Substitutions in a nanobody designed against a bacterial short-chain dehydrogenase

The target was a bacterial NAD(P)-dependent dehydrogenase of the short-chain alcohol dehydrogenase family.

Target sequence: MVASTMDTYGRLDVAFNNAGIEATGGQLADVDPDIWDRTLKVDLTGVFYSMKAEIPAMLKNGGGSIINTSSAAGILAVANMASYVAAKHGVVGLTKAAALEYSNRGIRINAVLPGLIETPMVKETAANDPKLVETLIAMHPIGRFGQPSEIGSAVLFLASDKASYITGHSMMVDGGLSIH

Starting nanobody, numbered sequentially along the chain: QVQLVESGGGLVQTGGSLRLSCAASGRTSSISLMGWFRQAPGKEREFVSSILWYGGRTFYANSVKGRFTISRDNAKNTVYLQMNSLKAEDTAVYYCAAIENLFLGGFLSNATMYWGQGTQVTVSS

Computed backbone of the complex, before any changes:
């Protein structure tokens, strides 16, 4: 689980909701209900609770920017990951609903949808199974995985006044994974 | 365990065609992706093509785009590689690969890769 980060200036002007756990469970009919419930609680319900607290604080301050973390699985289907796919699609839906309700009151609400990002776990996999990583890289038109800093850059842009006309958006940051 | 059996390799002249097949058996219910690698003498095994088992999206190495086509028959757990306009540099052992539990949402923790035994493709002038 990743906690929300409040950024700069001594007030709640920006919120980044980056909670999530990975969950696998086989095919849908075989998914353990406890895995289902935990995935939804962390990956979806956690985003709801964060926004429930953030929105009133931002309204008192005259606006703000909320960035929720979904995934490429928020718009794509992924076999054997039904609970995760459902939760990440749900984050996209919540982002749209909140944006419809609060954008005219100065709160922009957007989602980032990361693809495969080079984390320590991915680096370990690359060392142990380079052909698996090569196969995954071939799925990305850009020819590489993303860096954590590249997700950070997208979040900073959405948080900034340079994104002033962007709300309810699902921003793919995936090196082209989802377009083919 | 997943077992992969390739067939369809052989000798062909430059400009010719071959069709490779790879049948998967055993515990196939969690296969996410199947594809092909190749290995020329003295070189590392390199990616050729892959197809997502669900949805059917296909991927190709730049060196084979427009000449090779990957397809699947899910009922038979079989993937095919149609190789057209073959060149001398396509000479290699072609290996079928399958990936179990592939996850595209940024985490790779349970993915496993299986390999076939290989089939020789030789392109001569």
């Amino acid at each position: 689980m990743v906690a929300s980060t409040m950024d700069t200036y001594g007030r709640l002007d920006v919120a980044f909701n980056n909670a999530g756990i990975e969950a696998t469970g086989g095919q849908l009919a075989d998914v353990d209900p406890d895995i289902w419930d935990r995935t939804l609680k962390v990956d979806l319900t956690g985003v709801f609770y964060s926004m429930k607290a953030e929105i009133p604080a931002m309204l008192k301050n005259g606006g703000g920017s909320i960035i929720n973390t979904s995934s490429a699985a928020g718009i794509l289907a992924v076999a054997n990951m039904a609970s995760y796919v459902a939760a990440k699609h749900g984050v996209v839906g919540l982002t749209k609903a909140a944006a419809l309700e609060y954008s005219n009151r100065g709160i922009r609400i957007n989602a980032v949808l990361p693809g495969l990002i080079e984390t320590p776990m991915v680096k370990e996999t690359a060392a142990n199974d380079p052909k698996l990583v090569e196969t995954l890289i071939a799925m990305h038109p850009i020819g590489r995985f993303g860096q954590p800093s590249e997700i950070g850059s997208a979040v900073l842009f959405l948080a900034s006044d340079k994104a002033s006309y962007i709300t309810g958006h699902s921003m793919m940051v995936d090196g082209g994974l989802s377009i083919h | 365990q997943v077992q992969l059996v390739e067939s369809g390799g052989g000798l062909v002249q430059t400009g010719g065609s071959l069709r490779l097949s790879c049948a998967a058996s055993g515990r196939t219910s969690s296969i996410s992706l199947m594809g092909w690698f190749r290995q020329a003498p003295g070189k590392e095994r390199e990616f050729v093509s892959s197809i997502l088992w669900y949805g059917g999206r296909t991927f190709y190495a730049n060196s084979v785009k427009g000449r090779f086509t990957i397809s699947r028959d899910n009922a038979k757990n079989t993937v095919y590689l149609q190789m057209n306009s073959l060149k001398a540099e396509d000479t290699a052992v072609y290996y079928c690969a399958a990936i179990e539990n592939l996850f595209l949402g940024g985490f790779l923790s349970n993915a496993t890769m299986y390999w076939g035994q290989g089939t020789q493709v030789t392109v001569s002038s």

Every structure and outcome here was predicted by computation, and nothing was measured.

1. N101I, in CDR3, was predicted to be strongly deleterious relative to the starting design, which remained the reference. Neither asparagine nor isoleucine held a stable contact with the target, but the neighboring binder residue Leu102 lost its packing against target Leu136. Asn101 may help shape the loop in a way that a hydrophobic, beta-branched residue cannot.

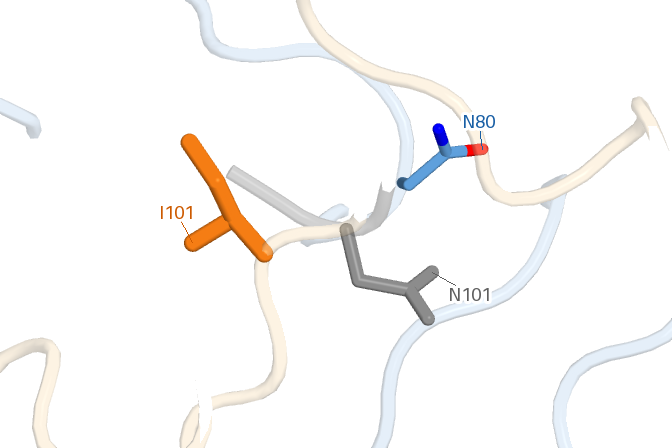
N101I near target Asn80, with the old side chain in gray, the new one in orange and the target in blue. Only one of the repeated predictions is pictured each time, with dashes for its possible hydrogen bonds; only those that persist from model to model count as bonds in the text.

2. F59Y/G105D gave a predicted gain and became the reference. In CDR2, Tyr59 kept the phenylalanine's contacts with target Met139 and His180 and added Ala138. In CDR3, where glycine had only grazed the surface, Asp105 hydrogen-bonded to target Ser71 and Tyr84 and lay against Tyr84 and Gly115. Binder Ser109 also met target Met121. A carboxylate is a natural partner for hydroxyl groups, but either substitution could have supplied the gain.

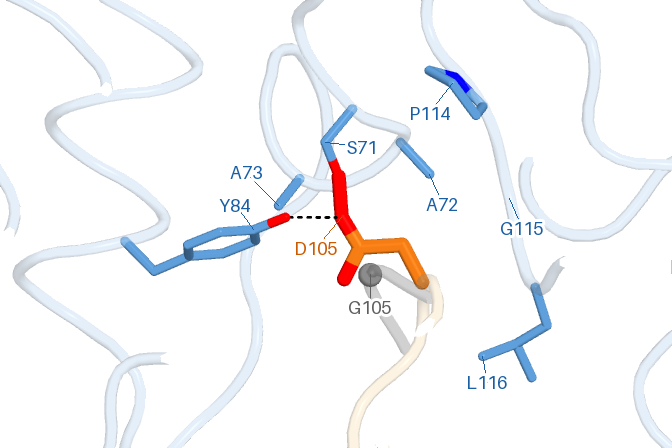
G105D among target residues including Ser71, Tyr84, Gly115 and Leu116.

3. M113Y produced a large predicted loss and was dropped. Met113, in CDR3, had rested against Lys131 and Leu132 on a target helix; with tyrosine there, the nanobody could not be placed reliably. A rigid ring may fit poorly where flexible methionine could follow the surface.

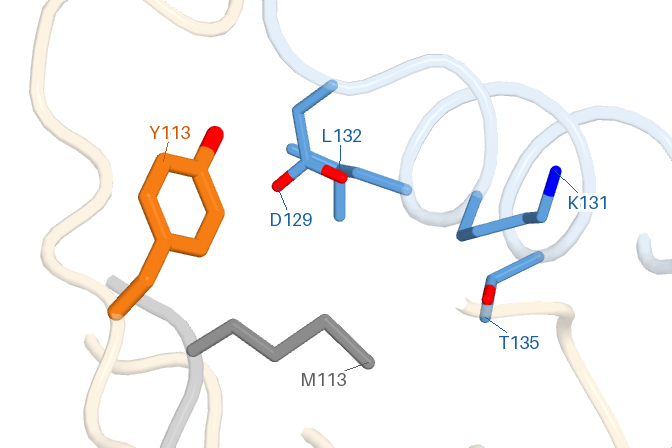
M113Y beside target Asp129, Lys131, Leu132 and Thr135.

4. S109P was predicted to be neutral, and the reference kept serine. This CDR3 residue had hydrogen-bonded to target Glu22 and packed against Met121, whereas proline only brushed Met121. Binder Phe103 and Phe107 also lost contact with target Glu22, as did binder Leu108 with target Val122. These contacts appeared to be dispensable.

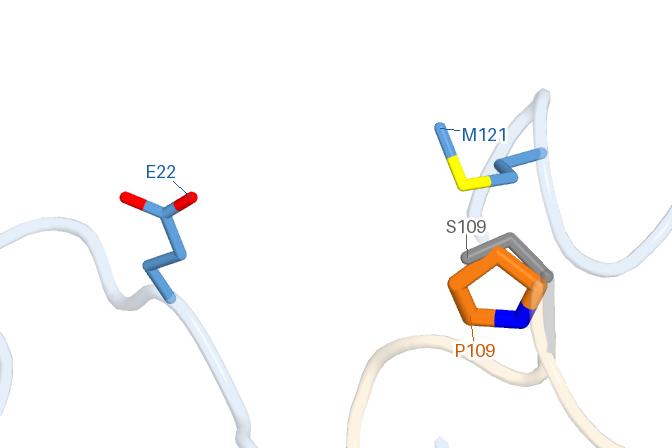
S109P with target Glu22 and Met121.

5. S50D, in CDR2, was rejected with a large predicted loss. Ser50 had made only glancing contact with target Thr135, and the variant had no dependable binding mode. Burying a charge beside this helix without a compensating partner may have been costly.

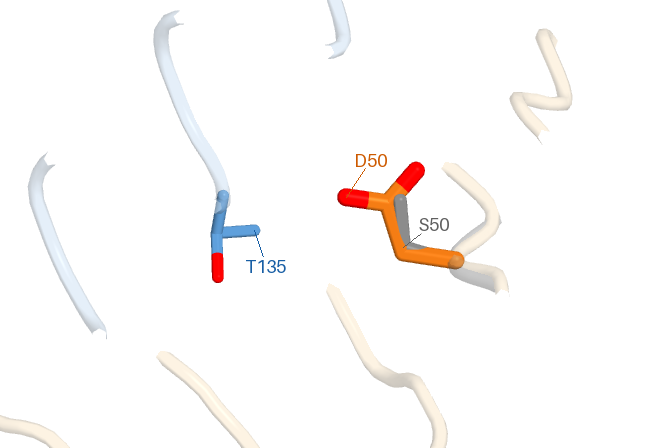
S50D near target Thr135, with the variant superimposed on the earlier design's pose.

6. Y59I/F103Y was predicted to be highly deleterious and was not kept. Binder Tyr59 had covered target Ala138, Met139 and His180, while Phe103 in CDR3 had contacted target Glu22, Thr24 and Met81. The variant's placement was too uncertain to show whether the missing ring at 59 or the added hydroxyl at 103 was responsible.

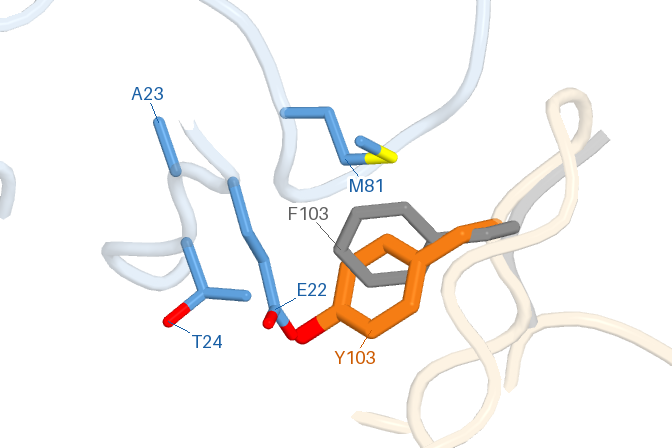
F103Y alongside target Glu22, Ala23, Thr24 and Met81.

7. L33F/L108P brought a large predicted loss, leaving the reference unchanged. In CDR1, Phe33 contacted target Met139 where leucine had met Thr135. In CDR3, Pro108 gave up leucine's hydrophobic contacts with target Val122 and Leu136 and scarcely reached Glu22. Binder Phe107 moved from target Glu22 to Val122, Thr125 and Val133, and binder Ala111 left target Leu132. Proline may have reshaped the loop, although its effect was not isolated.

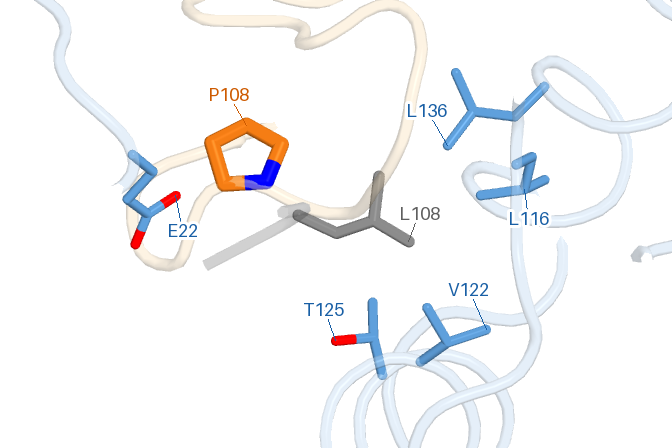
L108P with target Glu22, Leu116, Val122, Thr125 and Leu136.

8. N110K made little predicted difference and was not carried forward. Asn110, in CDR3, had hydrogen-bonded to target Glu22, while lysine only skimmed Glu22 and Thr24. Placing a positive charge near the glutamate thus yielded no modelled salt bridge, and losing the hydrogen bond had no evident cost.

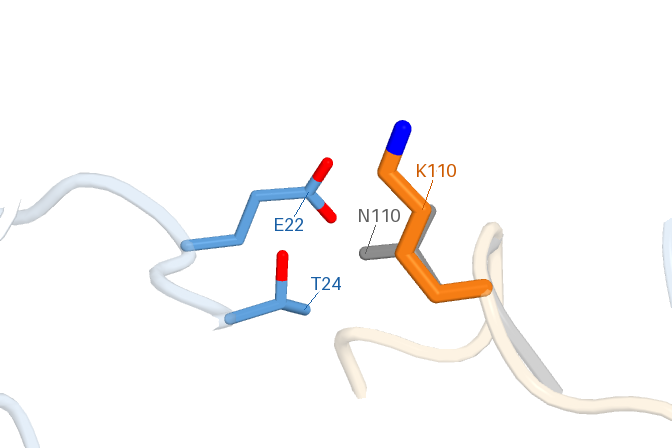
N110K next to target Glu22 and Thr24.

9. Y59I/F103L was discarded as strongly deleterious in the prediction. Binder Tyr59 had packed around target Met139, and binder Phe103 against target Glu22, Thr24 and Met81; with both rings replaced by aliphatic chains, no credible complex emerged. Sharing Y59I with variant 6 made that substitution a suspect, without clearing either change at 103.

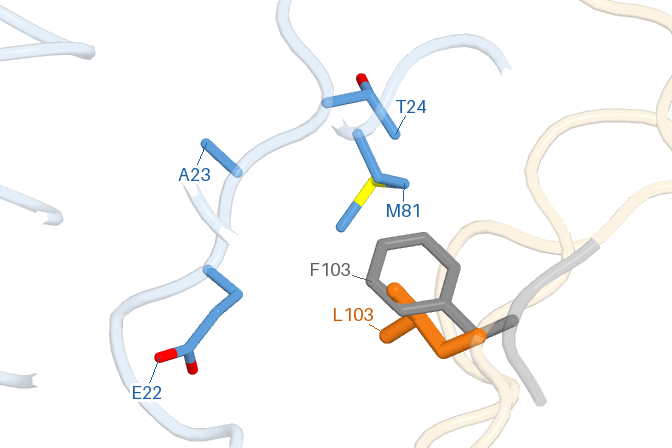
F103L alongside target Glu22, Ala23, Thr24 and Met81.

10. L104R was predicted to be beneficial and joined F59Y/G105D in the new reference. Leu104, in CDR3, had packed against target Val78 and Leu177 and shared a backbone hydrogen bond with Leu116. The pose shifted, and Arg104 instead lay against target Gly26 and Asn80, with a backbone hydrogen bond to Thr24 and main-chain pairing with Gly25 and Gly26. Binder Leu102 and Gly106 gained backbone hydrogen bonds to target Asn80 and Thr24, respectively, and binder Phe103 exchanged target Glu22 for Val78. In return, binder Ser29 lost its bond to target Asn80, and binder Leu102 left target Met139. The long, polar arginine may have let CDR3 settle along this target loop, where glycines leave the backbone accessible.

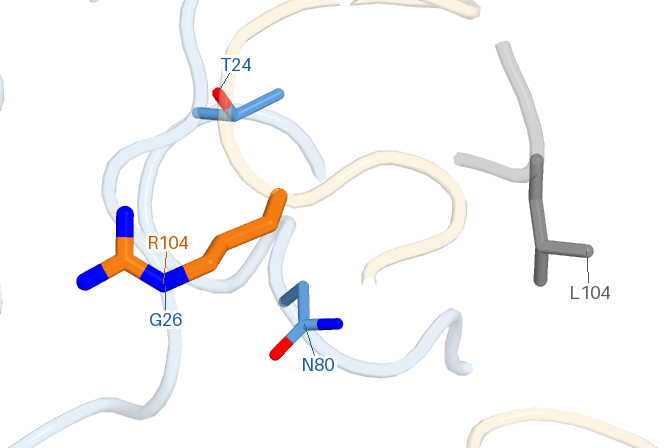
L104R with target Thr24, Gly26 and Asn80, the old binder superimposed on the new pose.

11. S50Q/R57T, both in CDR2, led to a large predicted loss and was set aside. Binder Arg57 had lain against target His180 and hydrogen-bonded to its backbone, while binder Ser50 had hardly reached target Thr135. The variant could not be positioned with confidence. Threonine may have been too short, glutamine too bulky, or both.

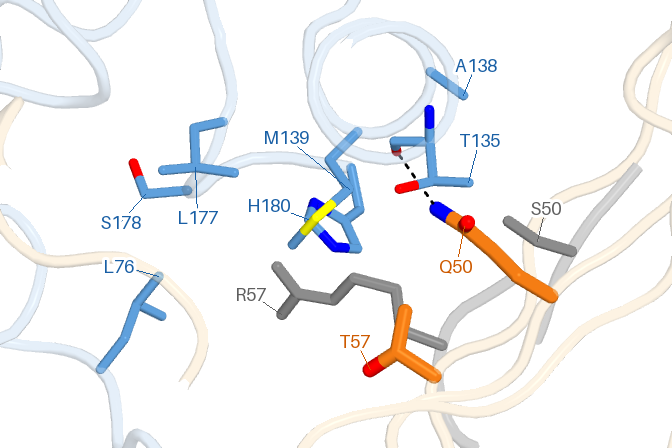
S50Q/R57T amid target residues including Thr135, Met139, Leu177 and His180.

12. With L102F the predicted loss was large, so leucine stayed. This CDR3 residue had packed against target Leu136 and made a backbone hydrogen bond to Asn80; phenylalanine met Val78 and Met139 in a shifted pose. Binder Leu33, Phe103 and Arg104 lost their respective contacts with target Thr135, Val78 and Thr24. New packing of binder Asp105 on target Tyr84 and binder Ala111 on target Leu132 apparently did not offset the disturbance from the larger ring.

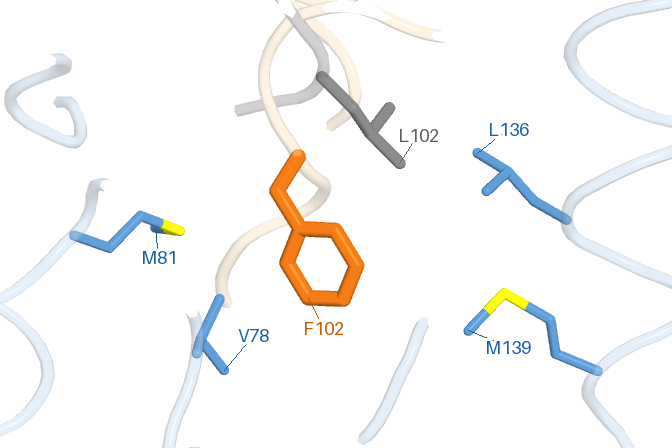
L102F among target Val78, Met81, Leu136 and Met139.

13. M113L was predicted to be severely deleterious, and the reference stood. Methionine's packing against target Lys131 and Leu132 gave way to an unreliable placement of the whole nanobody. Since leucine and tyrosine both fared badly, the site seemed to need an unbranched, flexible chain as well as hydrophobicity.

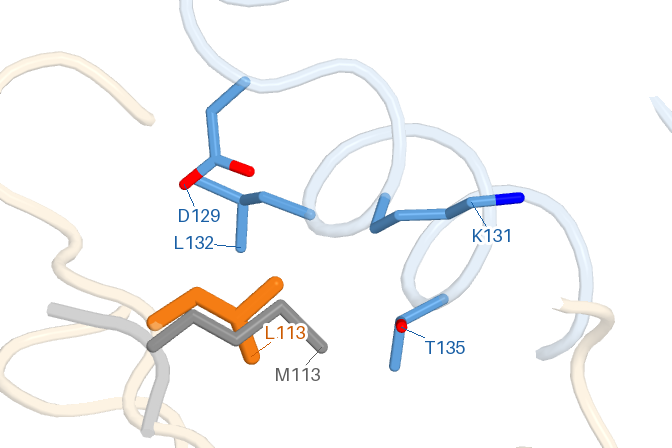
M113L beside target Asp129, Lys131, Leu132 and Thr135.

14. R57H gave a predicted loss and was not adopted. Like arginine, histidine packed against target His180 and hydrogen-bonded to its backbone, so the local contacts did not explain the result. Farther away, binder Leu102 lost its backbone hydrogen bond to target Asn80, which may have contributed.

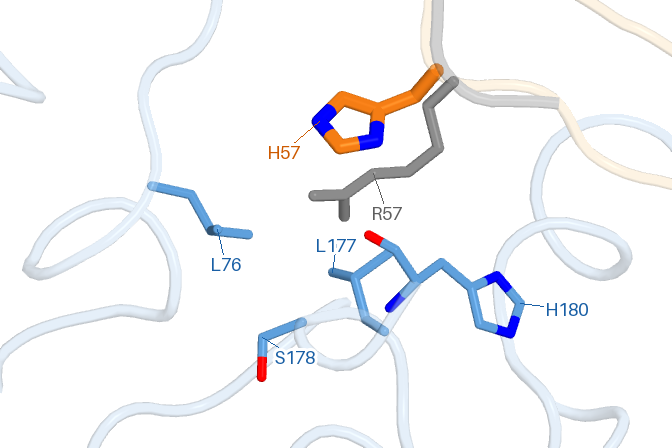
R57H with target Leu76, Leu177, Ser178 and His180.

15. R104N was predicted to be strongly deleterious, and arginine was retained. Asparagine hydrogen-bonded to the backbone of target Gly26 but lacked arginine's contacts with Thr24, Gly25 and Asn80. Binder Leu102 also lost its bond to target Asn80, although binder Ala111 gained contact with target Leu132. Polarity alone seemed insufficient to hold the loops together.

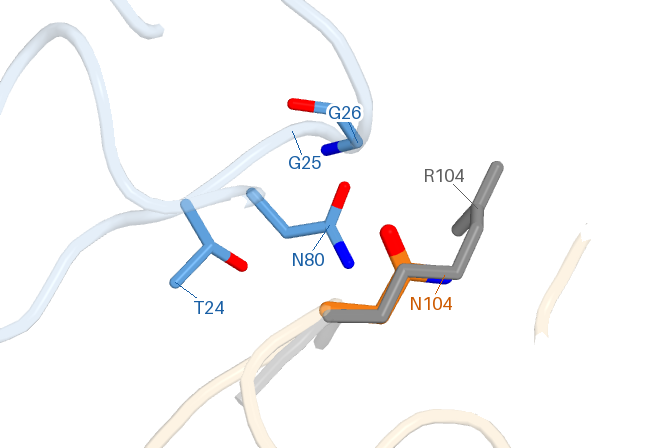
R104N near target Thr24, Gly25, Gly26 and Asn80.

16. I99G/F103Y, both in CDR3, incurred a large predicted loss and was dropped. Glycine gave up isoleucine's packing against target Thr135, while tyrosine kept target Val78 and Met81 and added Asn80. As the pose shifted, binder Leu102, Arg104 and Gly106 lost backbone hydrogen bonds to target Asn80 or Thr24, though new contacts formed with target Leu132, Leu76 and Ser71. Either a loosened loop base or the added hydroxyl could have caused the rearrangement.

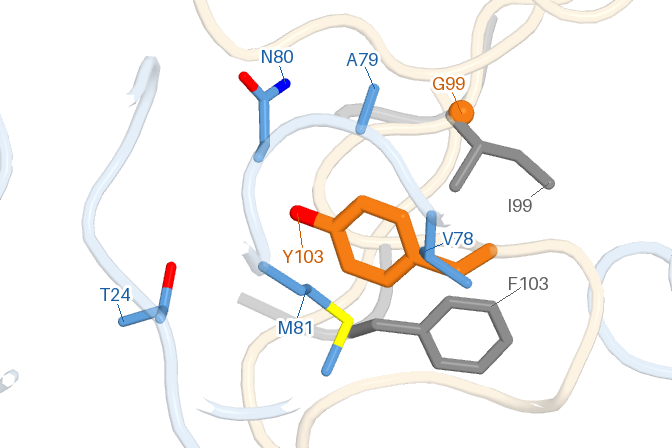
I99G/F103Y with target Thr24, Val78, Ala79, Asn80 and Met81, the old binder superimposed on the new pose.

17. Y59F/R104G was predicted to be deleterious and did not replace the reference. Binder Phe59 preserved the packing against target Met139 and His180. Binder Gly104 only grazed target Ala23 and Gly25, and the backbone hydrogen bonds from binder positions 102, 104 and 106 disappeared. This pointed toward the removal of arginine, without proving it or explaining why the loss was milder than with R104N.

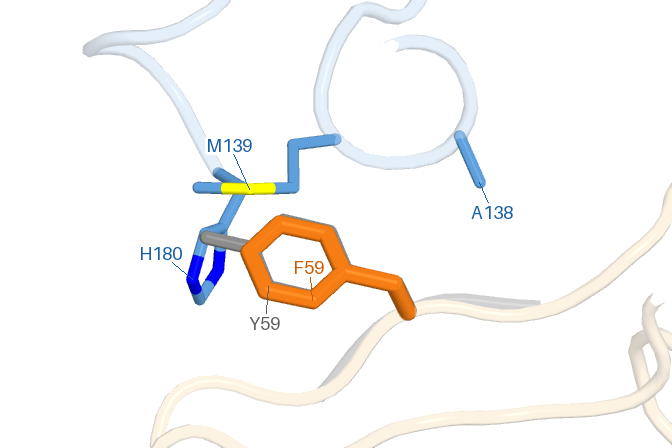
Y59F beside target Ala138, Met139 and His180.

18. Y59H resulted in a large predicted loss, so tyrosine was kept. Binder Tyr59 had rested against target Met139 and His180, and the variant yielded no trustworthy pose. Because phenylalanine had made the same contacts, the smaller, more polar imidazole probably offered too little hydrophobic surface.

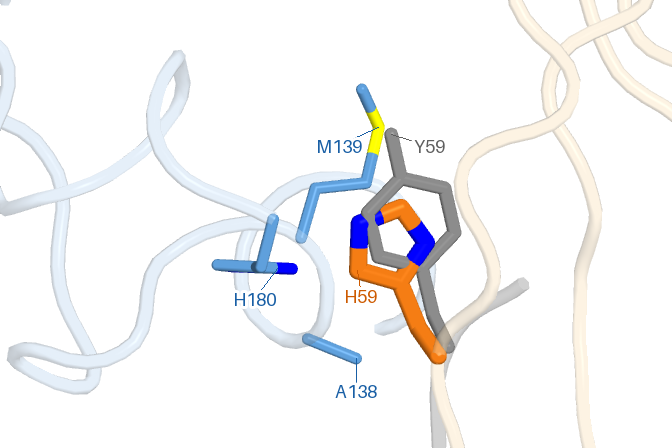
Y59H beside target Ala138, Met139 and His180.

The best design was variant 10, which carried F59Y/L104R/G105D. It was a predicted gain over the starting nanobody, with an interface modelled at moderate confidence.

Final sequence: QVQLVESGGGLVQTGGSLRLSCAASGRTSSISLMGWFRQAPGKEREFVSSILWYGGRTYYANSVKGRFTISRDNAKNTVYLQMNSLKAEDTAVYYCAAIENLFRDGFLSNATMYWGQGTQVTVSS

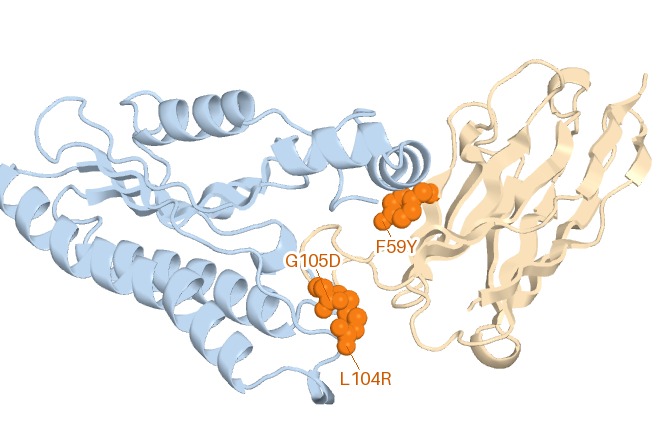
The whole final complex, with the target in pale blue, the binder in pale orange and the side chains changed by F59Y/L104R/G105D as orange spheres.

Overall, the predictions favored a binder that laid hydrophobic side chains along the target helix from Lys131 to Met139. Binder Leu33, Ile99, Leu102, Leu108 and Met113 did this, supported by framework Phe37, Phe47 and Trp115 and by backbone hydrogen bonds involving Arg45 and Phe47. Shape appeared to matter: methionine was preferred to leucine or tyrosine at 113, and leucine to phenylalanine at 102. Around target Met139 and His180, the models favored a six-membered aromatic ring at binder position 59 and arginine at 57.

Against the target loops, they favored binder Arg104, with CDR3 backbone hydrogen bonds to target Thr24, Gly25, Gly26 and Asn80 and binder Phe103 on target Val78 and Met81. Binder Asp105 arrived in a beneficial pair but had no firm contact in the final pose, so its role remained uncertain. Binder positions 109 and 110 each tolerated a substitution before the pose shifted. The predictions argued against isoleucine in place of binder Asn101, aspartate in place of Ser50 and histidine at 57 or 59. Less certainly, because these came in pairs, they also disfavored removing the hydrophobic side chains of binder Ile99 and Leu108 or replacing Phe103.